Changes to a minibinder against an Alicyclobacillus SpoOB-type domain

The target was the alpha-helical domain of a SpoOB-type sensor kinase from Alicyclobacillus, possibly one part of a larger protein. Its site was a mostly helical surface, modelled with a three-helix minibinder of 63 residues.

Target sequence: MQDKLSWFRGHRHEVLNKLQLIRAYMQMNRLESALEHIDQLSIWLRSLSELQNSQIPDPVIEVFAECSYLQCEFISQINEVTHLFGLDTLICTLIELNNFANQYLHKPLTIKTKKSLDTLQLFFILPMKLQYEYLEWIKEMEIKLSKLMQPLFHVQFE

Starting binder: MDELDAKLEELEEAREETFAAIFSTLAKILRVMAEEVPDPETRQKFLSVVERIEDEYEREARR

The two are predicted to dock like this:
Amino acid sequence: MQDKLSWFRGHRHEVLNKLQLIRAYMQMNRLESALEHIDQLSIWLRSLSELQNSQIPDPVIEVFAECSYLQCEFISQINEVTHLFGLDTLICTLIELNNFANQYLHKPLTIKTKKSLDTLQLFFILPMKLQYEYLEWIKEMEIKLSKLMQPLFHVQFE
Amino acid sequence: MDELDAKLEELEEAREETFAAIFSTLAKILRVMAEEVPDPETRQKFLSVVERIEDEYEREARR
């Protein structure tokens, strides 16, 4: 039985897991890895705090709490969001992107979030140099998702 | 190390539900870890990151 604390329980447990990983890096004298993971943990928690103070629906926030390789950055204030649909598709997409960032980028993926008029827009920020097959996969995803959901899904390169 | 284990257990058992509380506890735990680093230059790098986390606590506390 899940109560109102399911996503809170997620980020508390994840914080503990990350701290134990950081402790392990320090014990192995891998201090730069420890520093990097401390930074990532802090940014991830900041992202969750901003999401909680937004108008983004709770099921989407819960995905970010489960996905430590996704970080939100708010370009504009998200005070009023209407006409959202396809949230199941969005959630599945976020999970796929988290797995991609974990397995292939080996670093967190930044998602810039913007309200434009009455729509929510998500900009997935990718490195300039991706292998060709990943670019093709992402372009296919962008086209598919533009028909199946709001928020609007965009890819942006650094 | 016993102090660190105690603080980790405190975080696990915490009933606090705010990000301010999370950042405060995180900063305390990481400060204990950082103070155990013997090399002064490296220890200062860790303490600089801890200070950034304390800034996040201050931001959340004003929210």
């Amino acid at each position: 039985m899940q109560d109102k604390l399911s996503w809170f329980r997620g980020h508390r447990h994840e914080v503990l897991n990350k701290l134990q990983l950081i402790r392990a890096y320090m014990q192995m004298n891998r201090l730069e890895s420890a520093l990097e993971h401390i930074d990532q943990l802090s940014i991830w928690l900041r992202s969750l705090s901003e999401l909680q103070n937004s108008q983004i629906p709770d099921p989407v926030i819960e995905v970010f709490a489960e996905c430590s390789y996704l970080q939100c950055e708010f370009i504009s204030q998200i005070n009023e969001v209407t006409h959202l649909f396809g949230l199941d598709t969005l959630i599945c997409t976020l999970i796929e992107l988290n797995n991609f960032a974990n397995q292939y980028l080996h670093k967190p993926l930044t998602i810039k979030t913007k309200k434009s008029l009455d729509t929510l827009q998500l900009f997935f920020i990718l490195p300039m140099k991706l292998q060709y097959e990943y670019l093709e996969w992402i372009k296919e995803m962008e086209i598919k998702l533009s028909k199946l959901m709001q928020p609007l899904f965009h890819v942006q390169f650094e | 190390m016993d102090e660190l284990d105690a603080k980790l257990e405190e975080l696990e058992e915490a009933r606090e539900e705010t990000f301010a509380a999370i950042f405060s506890t995180l900063a305390k735990i990481l400060r204990v870890m950082a103070e155990e680093v013997p090399d002064p230059e490296t220890r200062q790098k860790f303490l600089s990151v801890v200070e950034r986390i304390e800034d996040e606590y201050e931001r959340e506390a004003r929210r």

The site had a hydrophobic stretch, including target F8, L19, M26, L31, I38 and L45, bordered by charged residues such as R12, R23, E32, R46 and E50. The structures were computed and every binding outcome was inferred from them, with nothing measured. Each candidate was compared with the baseline, the best design up to that point, and its changes were dropped unless stated otherwise.

Candidate 1 combined M33V and K45R. In the binder's second helix, M33 had rested against target R23 and M26, while K45 in the third paired with target E32 and touched L35. Computed binding went down. R45 kept those partners, but V33 reached only target M26, and binder I29 left target L19. The shorter, branched valine may have filled the space less well.

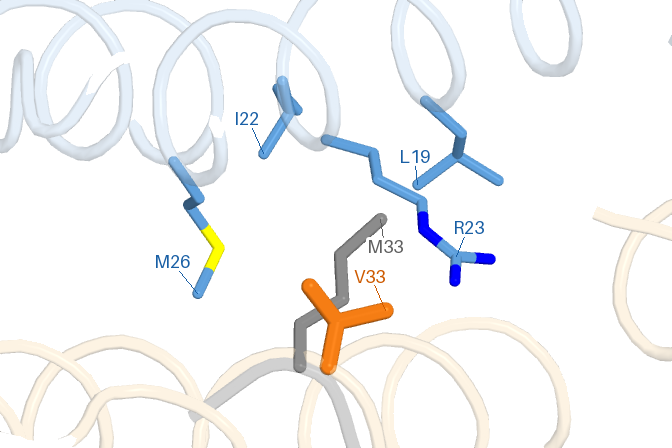
M33V beside target L19, R23 and M26, with the old side chain gray, the new one orange and the target blue. Only one of the repeated predictions is pictured each time, with dashes for its possible hydrogen bonds; the text follows the consensus of the predictions, so the two can differ.

Candidate 2 made R59Q and R63N at the binder's C-terminal end. Both arginines had been near target R46, and R63 also formed a salt bridge with target E50 and touched N53. The pair was predicted to be strongly deleterious. Neither new residue held a contact, and the binder shifted. Any relief of charge repulsion was apparently outweighed by losing the long side chains.

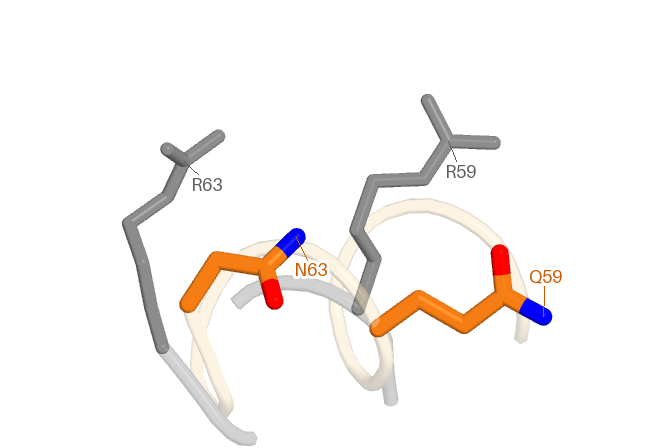
R59Q and R63N, with the old binder overlaid on the new pose.

Candidate 3 carried F19N and R63A. F19, early in the second helix, had nestled among target W7, L45, L48, S49 and Q52, while R63 paired with target E50. By the model, this candidate was much less likely to bind. The pose moved, N19 held only target S49, with a hydrogen bond, and A63 had no partner. Losing the aromatic ring and the arginine could both have mattered.

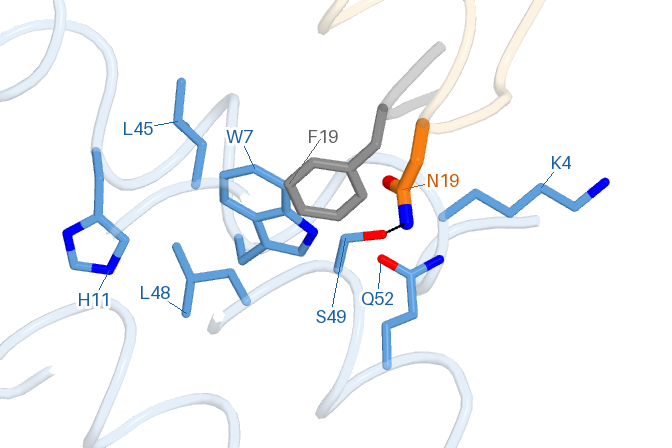
F19N among target W7, L45, L48, S49 and Q52.

Candidate 4 exchanged neighbours in the second helix through I22F and F23I. Both had touched target L45, and I22 also met target F8. Computed binding stayed about level. F22 lay against target V15 and L45, while I23 made no lasting contact, so one ring may have compensated for the other. Binder R63 also lost its bridge to target E50 without evident net cost.

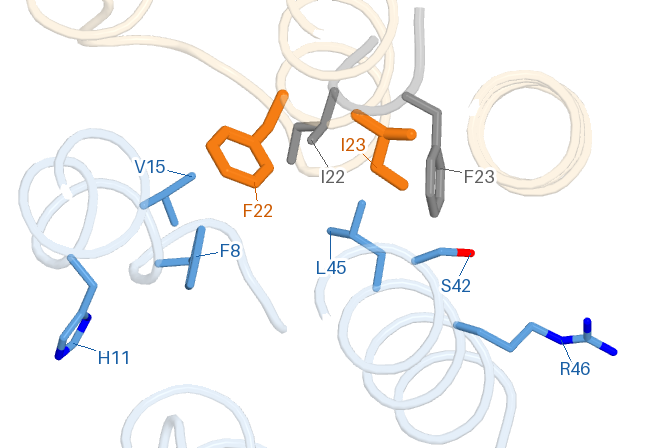
I22F and F23I near target F8, V15 and L45.

Candidate 5 introduced E16Y and F23Y. Loop residue E16 had no regular partner, and F23 leaned on target L45. The changes were predicted to be deleterious. Y16 reached target R12 and Y23 hydrogen-bonded to the target L45 backbone, but binder F19, R59 and R63 each gave up a contact. The tyrosines may have disturbed the surrounding fit.

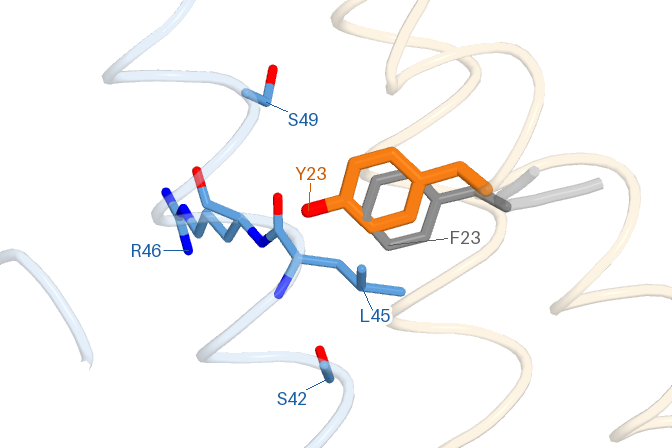
F23Y beside target S42, L45, R46 and S49.

Candidate 6 made E12L in the first helix and E17L in the following loop. E12 had touched target L16, and E17 target L5 and F8. Computed binding went up, and this became the baseline. L12 settled against target F8 and R12 with a backbone hydrogen bond to R9, and L17 met target L5 and R9. Leucine probably suited these hydrophobic groups and arginine stems better than glutamate, although binder L4 and D5 let go of target R23.

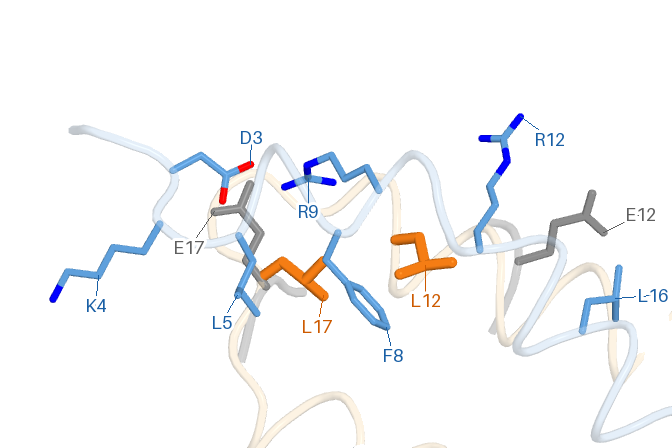
E12L and E17L with target L5, F8, R9, R12 and L16.

Candidate 7 changed the third helix with F46L and E60K. F46 had filled a pocket of target M26, L31, A34, L35 and I38, and E60 hydrogen-bonded to target S49. The model made binding less likely. L46 reached only target M26 and L31, while K60 paired with target E50 but approached the positive R46. An underfilled pocket and repulsion were both plausible causes.

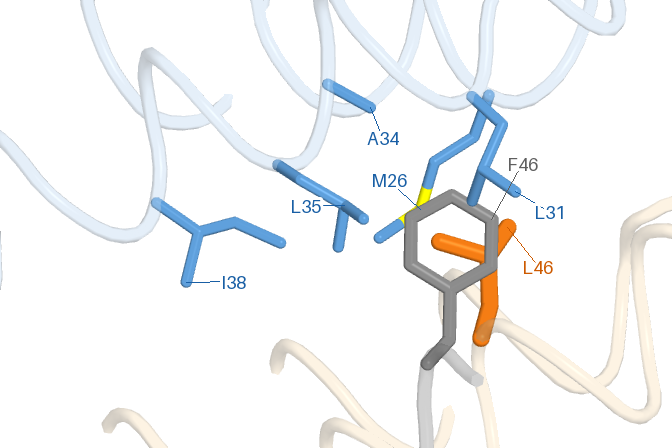
F46L among target M26, L31, A34, L35 and I38.

Candidate 8 paired T18L with L26Q. Loop residue T18 had grazed target L5, and L26 in the second helix lay on target L19 and L41. Computed binding fell sharply. The binder repositioned, with L18 on target F8 and Q26 on target L41 and L45. A polar amide was probably a poor match for this hydrophobic centre, though its effect was not isolated.

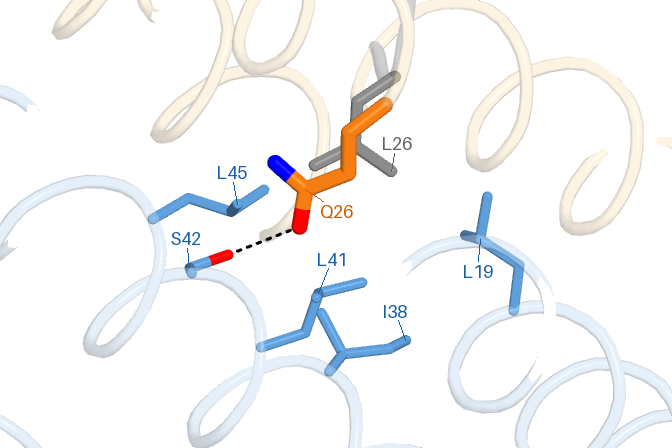
L26Q near target L19, I38, L41 and L45.

Candidate 9 carried L17K and F46D. L17 had touched target L5 and R9, and F46 occupied the pocket around target M26 and I38. The combination was predicted to be highly deleterious. No reliable pose emerged, so new contacts could not be read. Burying aspartate would likely be costly, as might placing lysine near target R9.

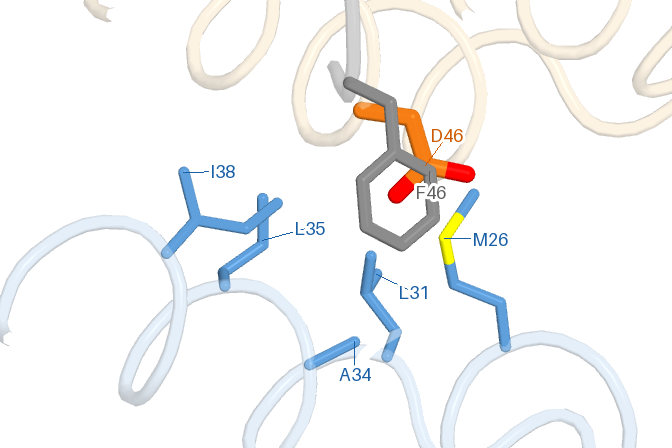
F46D overlaid on the earlier pose, with target M26, L31, A34, L35 and I38.

Candidate 10 combined V32G and K45R. V32 in the second helix had no lasting target contact, and K45 by now only brushed target L31 and L35. This candidate was more likely to bind, by the model, and became the baseline. R45 formed a salt bridge with target E32, G32 had no partner, and the first helix gained contacts with target R12, Q20 and R23. The bridge may have helped, but K45R had also appeared in candidate 1, so it could not take the credit alone.

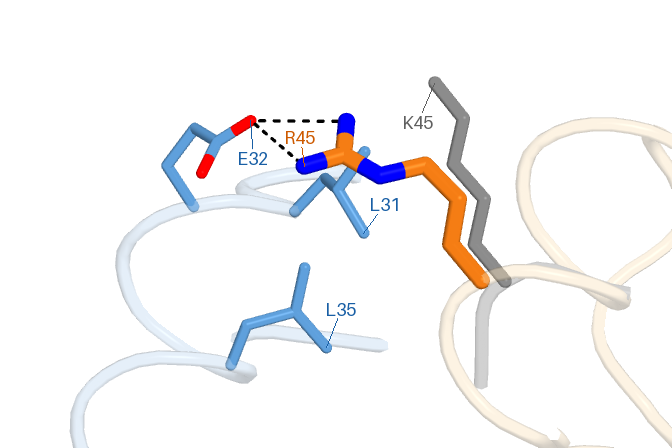
K45R beside target L31, E32 and L35.

Candidate 11 made E56K in the third helix and R63N in the tail. E56 had formed a salt bridge with target R46, and R63 with target E50. Computed binding dropped steeply. K56 only skimmed target D39 and S42, and N63 scarcely reached target N53. This end of the binder had probably lost its charge match with the target.

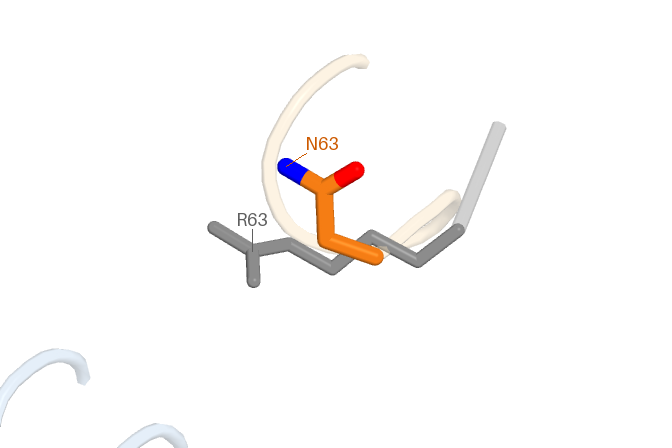
R63N, with the old binder superimposed on the new pose.

Candidate 12 introduced E9P and F46K. E9 in the first helix had paired with target R12, and F46 sat in its hydrophobic pocket. The prediction was deleterious. In a shifted pose, P9 grazed target L16, while K46 touched target M26, N29 and L31 and hydrogen-bonded to the M26 backbone. Proline may have strained the helix, and lysine likely replaced the ring poorly.

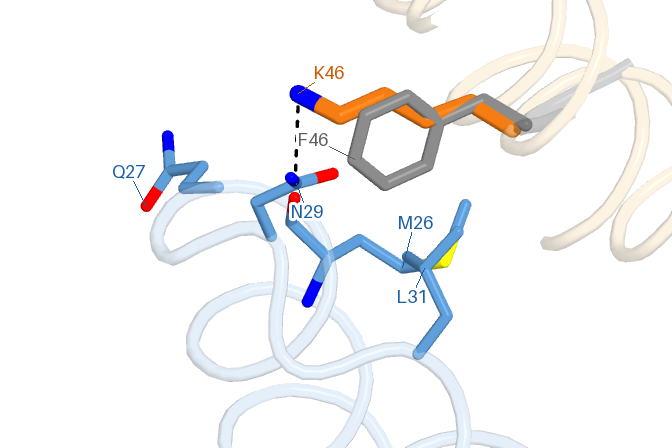
F46K near target M26, Q27, N29 and L31, with the old binder overlaid on the new pose.

Candidate 13 carried L4F and I22Q. L4 in the first helix had lain against target L19, Q20 and R23, and I22 against target F8 and L45. Binding became far less likely in the model. F4 kept only target L19, and Q22 traded its hydrophobic contacts for a hydrogen bond to target H11. That bond probably could not repay the lost packing.

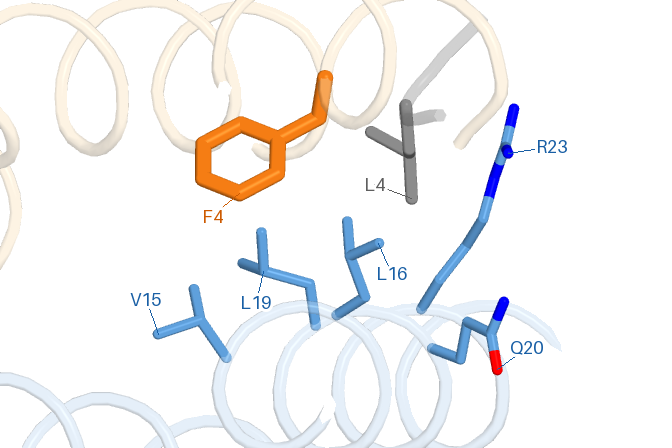
L4F beside target L16, L19, Q20 and R23.

Candidate 14 made A34Q and E60S. Binder A34, in the second helix, had just reached target M26, and E60 hydrogen-bonded to target S49. Computed binding declined. Q34 found no partner, S60 only brushed target S49, and binder F46 lost target A34 and L35. Serine may have been too short, or glutamine may have unsettled the pocket.

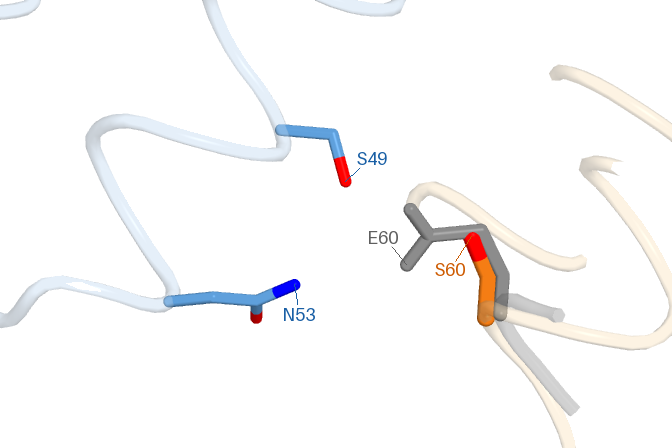
E60S near target S49 and N53.

Candidate 15 combined V37L and E60F. Loop residue V37 had lightly touched target M26, while E60 bonded to target S49. Together the changes were predicted to be deleterious. L37 rested on target M26, and F60 on target R46 and E50. The added packing seemingly did not replace a polar interaction at this charged edge.

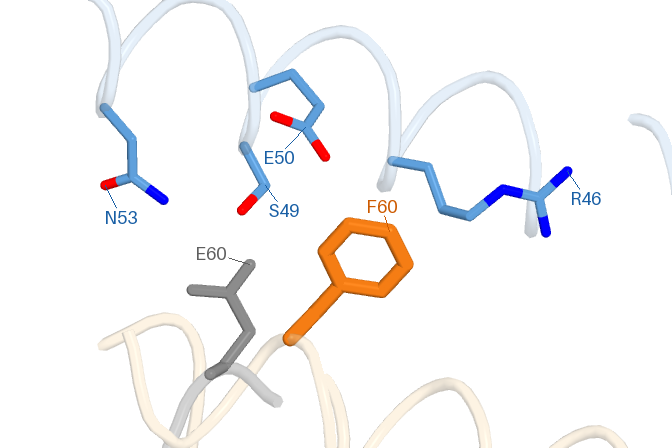
E60F with target R46, S49, E50 and N53.

Candidate 16 paired L12D with F46A. L12 had lain on target F8 and R12, and F46 spanned the pocket from target M26 to I38. By the model, the candidate was less likely to bind. D12 gained a salt bridge to target R12 but left F8, and A46 hardly reached target M26 and L31. Reduced hydrophobic burial was the likely cost.

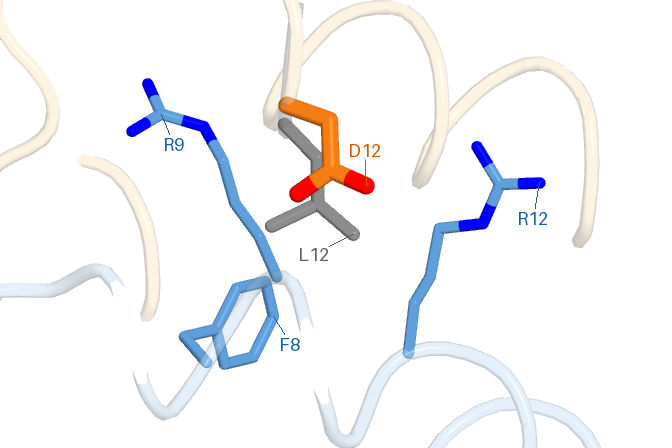
L12D beside target F8, R9 and R12.

Candidate 17 carried F23I and R63S. F23 had touched target L45, and R63 target E50 and N53. Computed binding went down by a wide margin. I23 only grazed target L45, and S63 held nothing. Since F23I had been tolerated alongside I22F, suspicion fell mainly on the loss of R63, although that compensating ring was absent here.

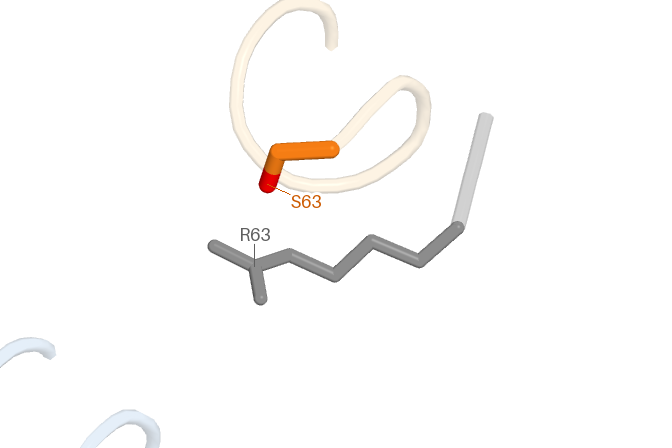
R63S, with the old binder placed on the new pose.

Candidate 18 made F23Y and V37S. F23 had leaned on target L45, and V37 skimmed target M26. The pair was predicted to be deleterious. Y23 stayed on target L45 and S37 hydrogen-bonded to target N29 and the M26 backbone, but binder I22, L26 and M33 lost hydrophobic contacts. The new polar groups may have come at the expense of nearby packing.

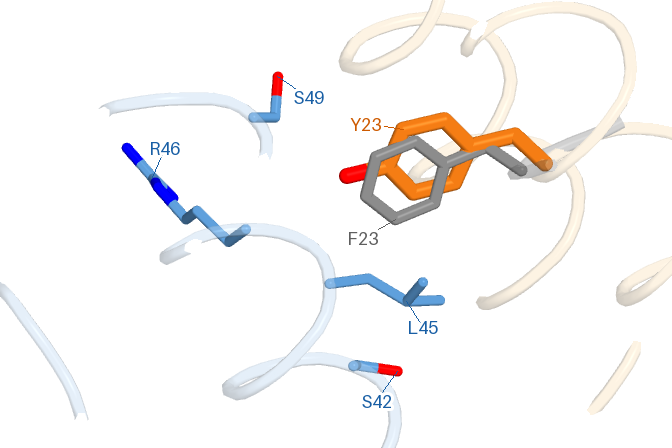
F23Y near target S42, L45, R46 and S49.

Candidate 19 introduced E9K and A34F. E9 had formed a salt bridge with target R12, and binder A34 just reached target M26. The predicted effect was neutral. K9 still touched target R12 without the bridge, and F34 met target M26 and I38. Extra packing may have offset the lost charge pair, or neither mattered much.

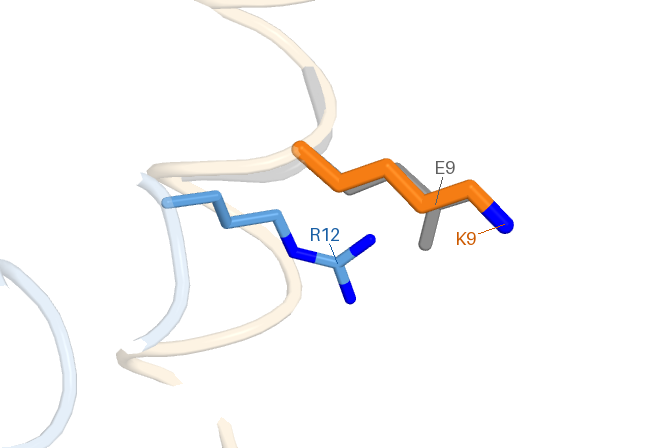
E9K beside target R12.

The best design overall was candidate 10, which carried E12L, E17L, V32G and K45R. Its interface was confidently predicted, and its computed binding was higher than that of the starting binder.

Final binder: MDELDAKLEELLEARELTFAAIFSTLAKILRGMAEEVPDPETRQRFLSVVERIEDEYEREARR

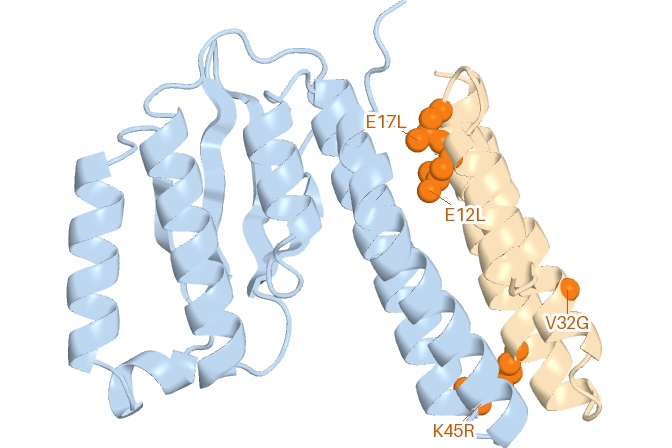
The final complex, with the target pale blue, the binder pale orange and the side chains changed from the start as orange spheres.

The predictions favored a hydrophobic centre on the binder, though the paired changes left each residue's role an inference. Aromatic F46 filled the pocket around target M26, L31 and I38, and F19 lay by target W7 and L48. Nonpolar residues at binder positions 22, 23 and 26 covered target F8, L19, L41 and L45, while leucines at 12 and 17 suited the patch around target L5 and F8. At the edges, the model preferred long, charged side chains: binder R45 facing target E32, E56 facing R46, E60 facing S49, and R63 facing E50 and N53.

The predictions weighed most consistently against replacing binder R63, as every such candidate fell far in computed binding, although its salt bridge alone did not explain this. They also disfavored candidates that shrank or charged binder F46, replaced E60, reversed the charge at 56, put tyrosine at 23, or made 19, 22 or 26 polar. A new hydrogen bond or salt bridge generally did not make up for giving up a well-packed hydrophobic side chain.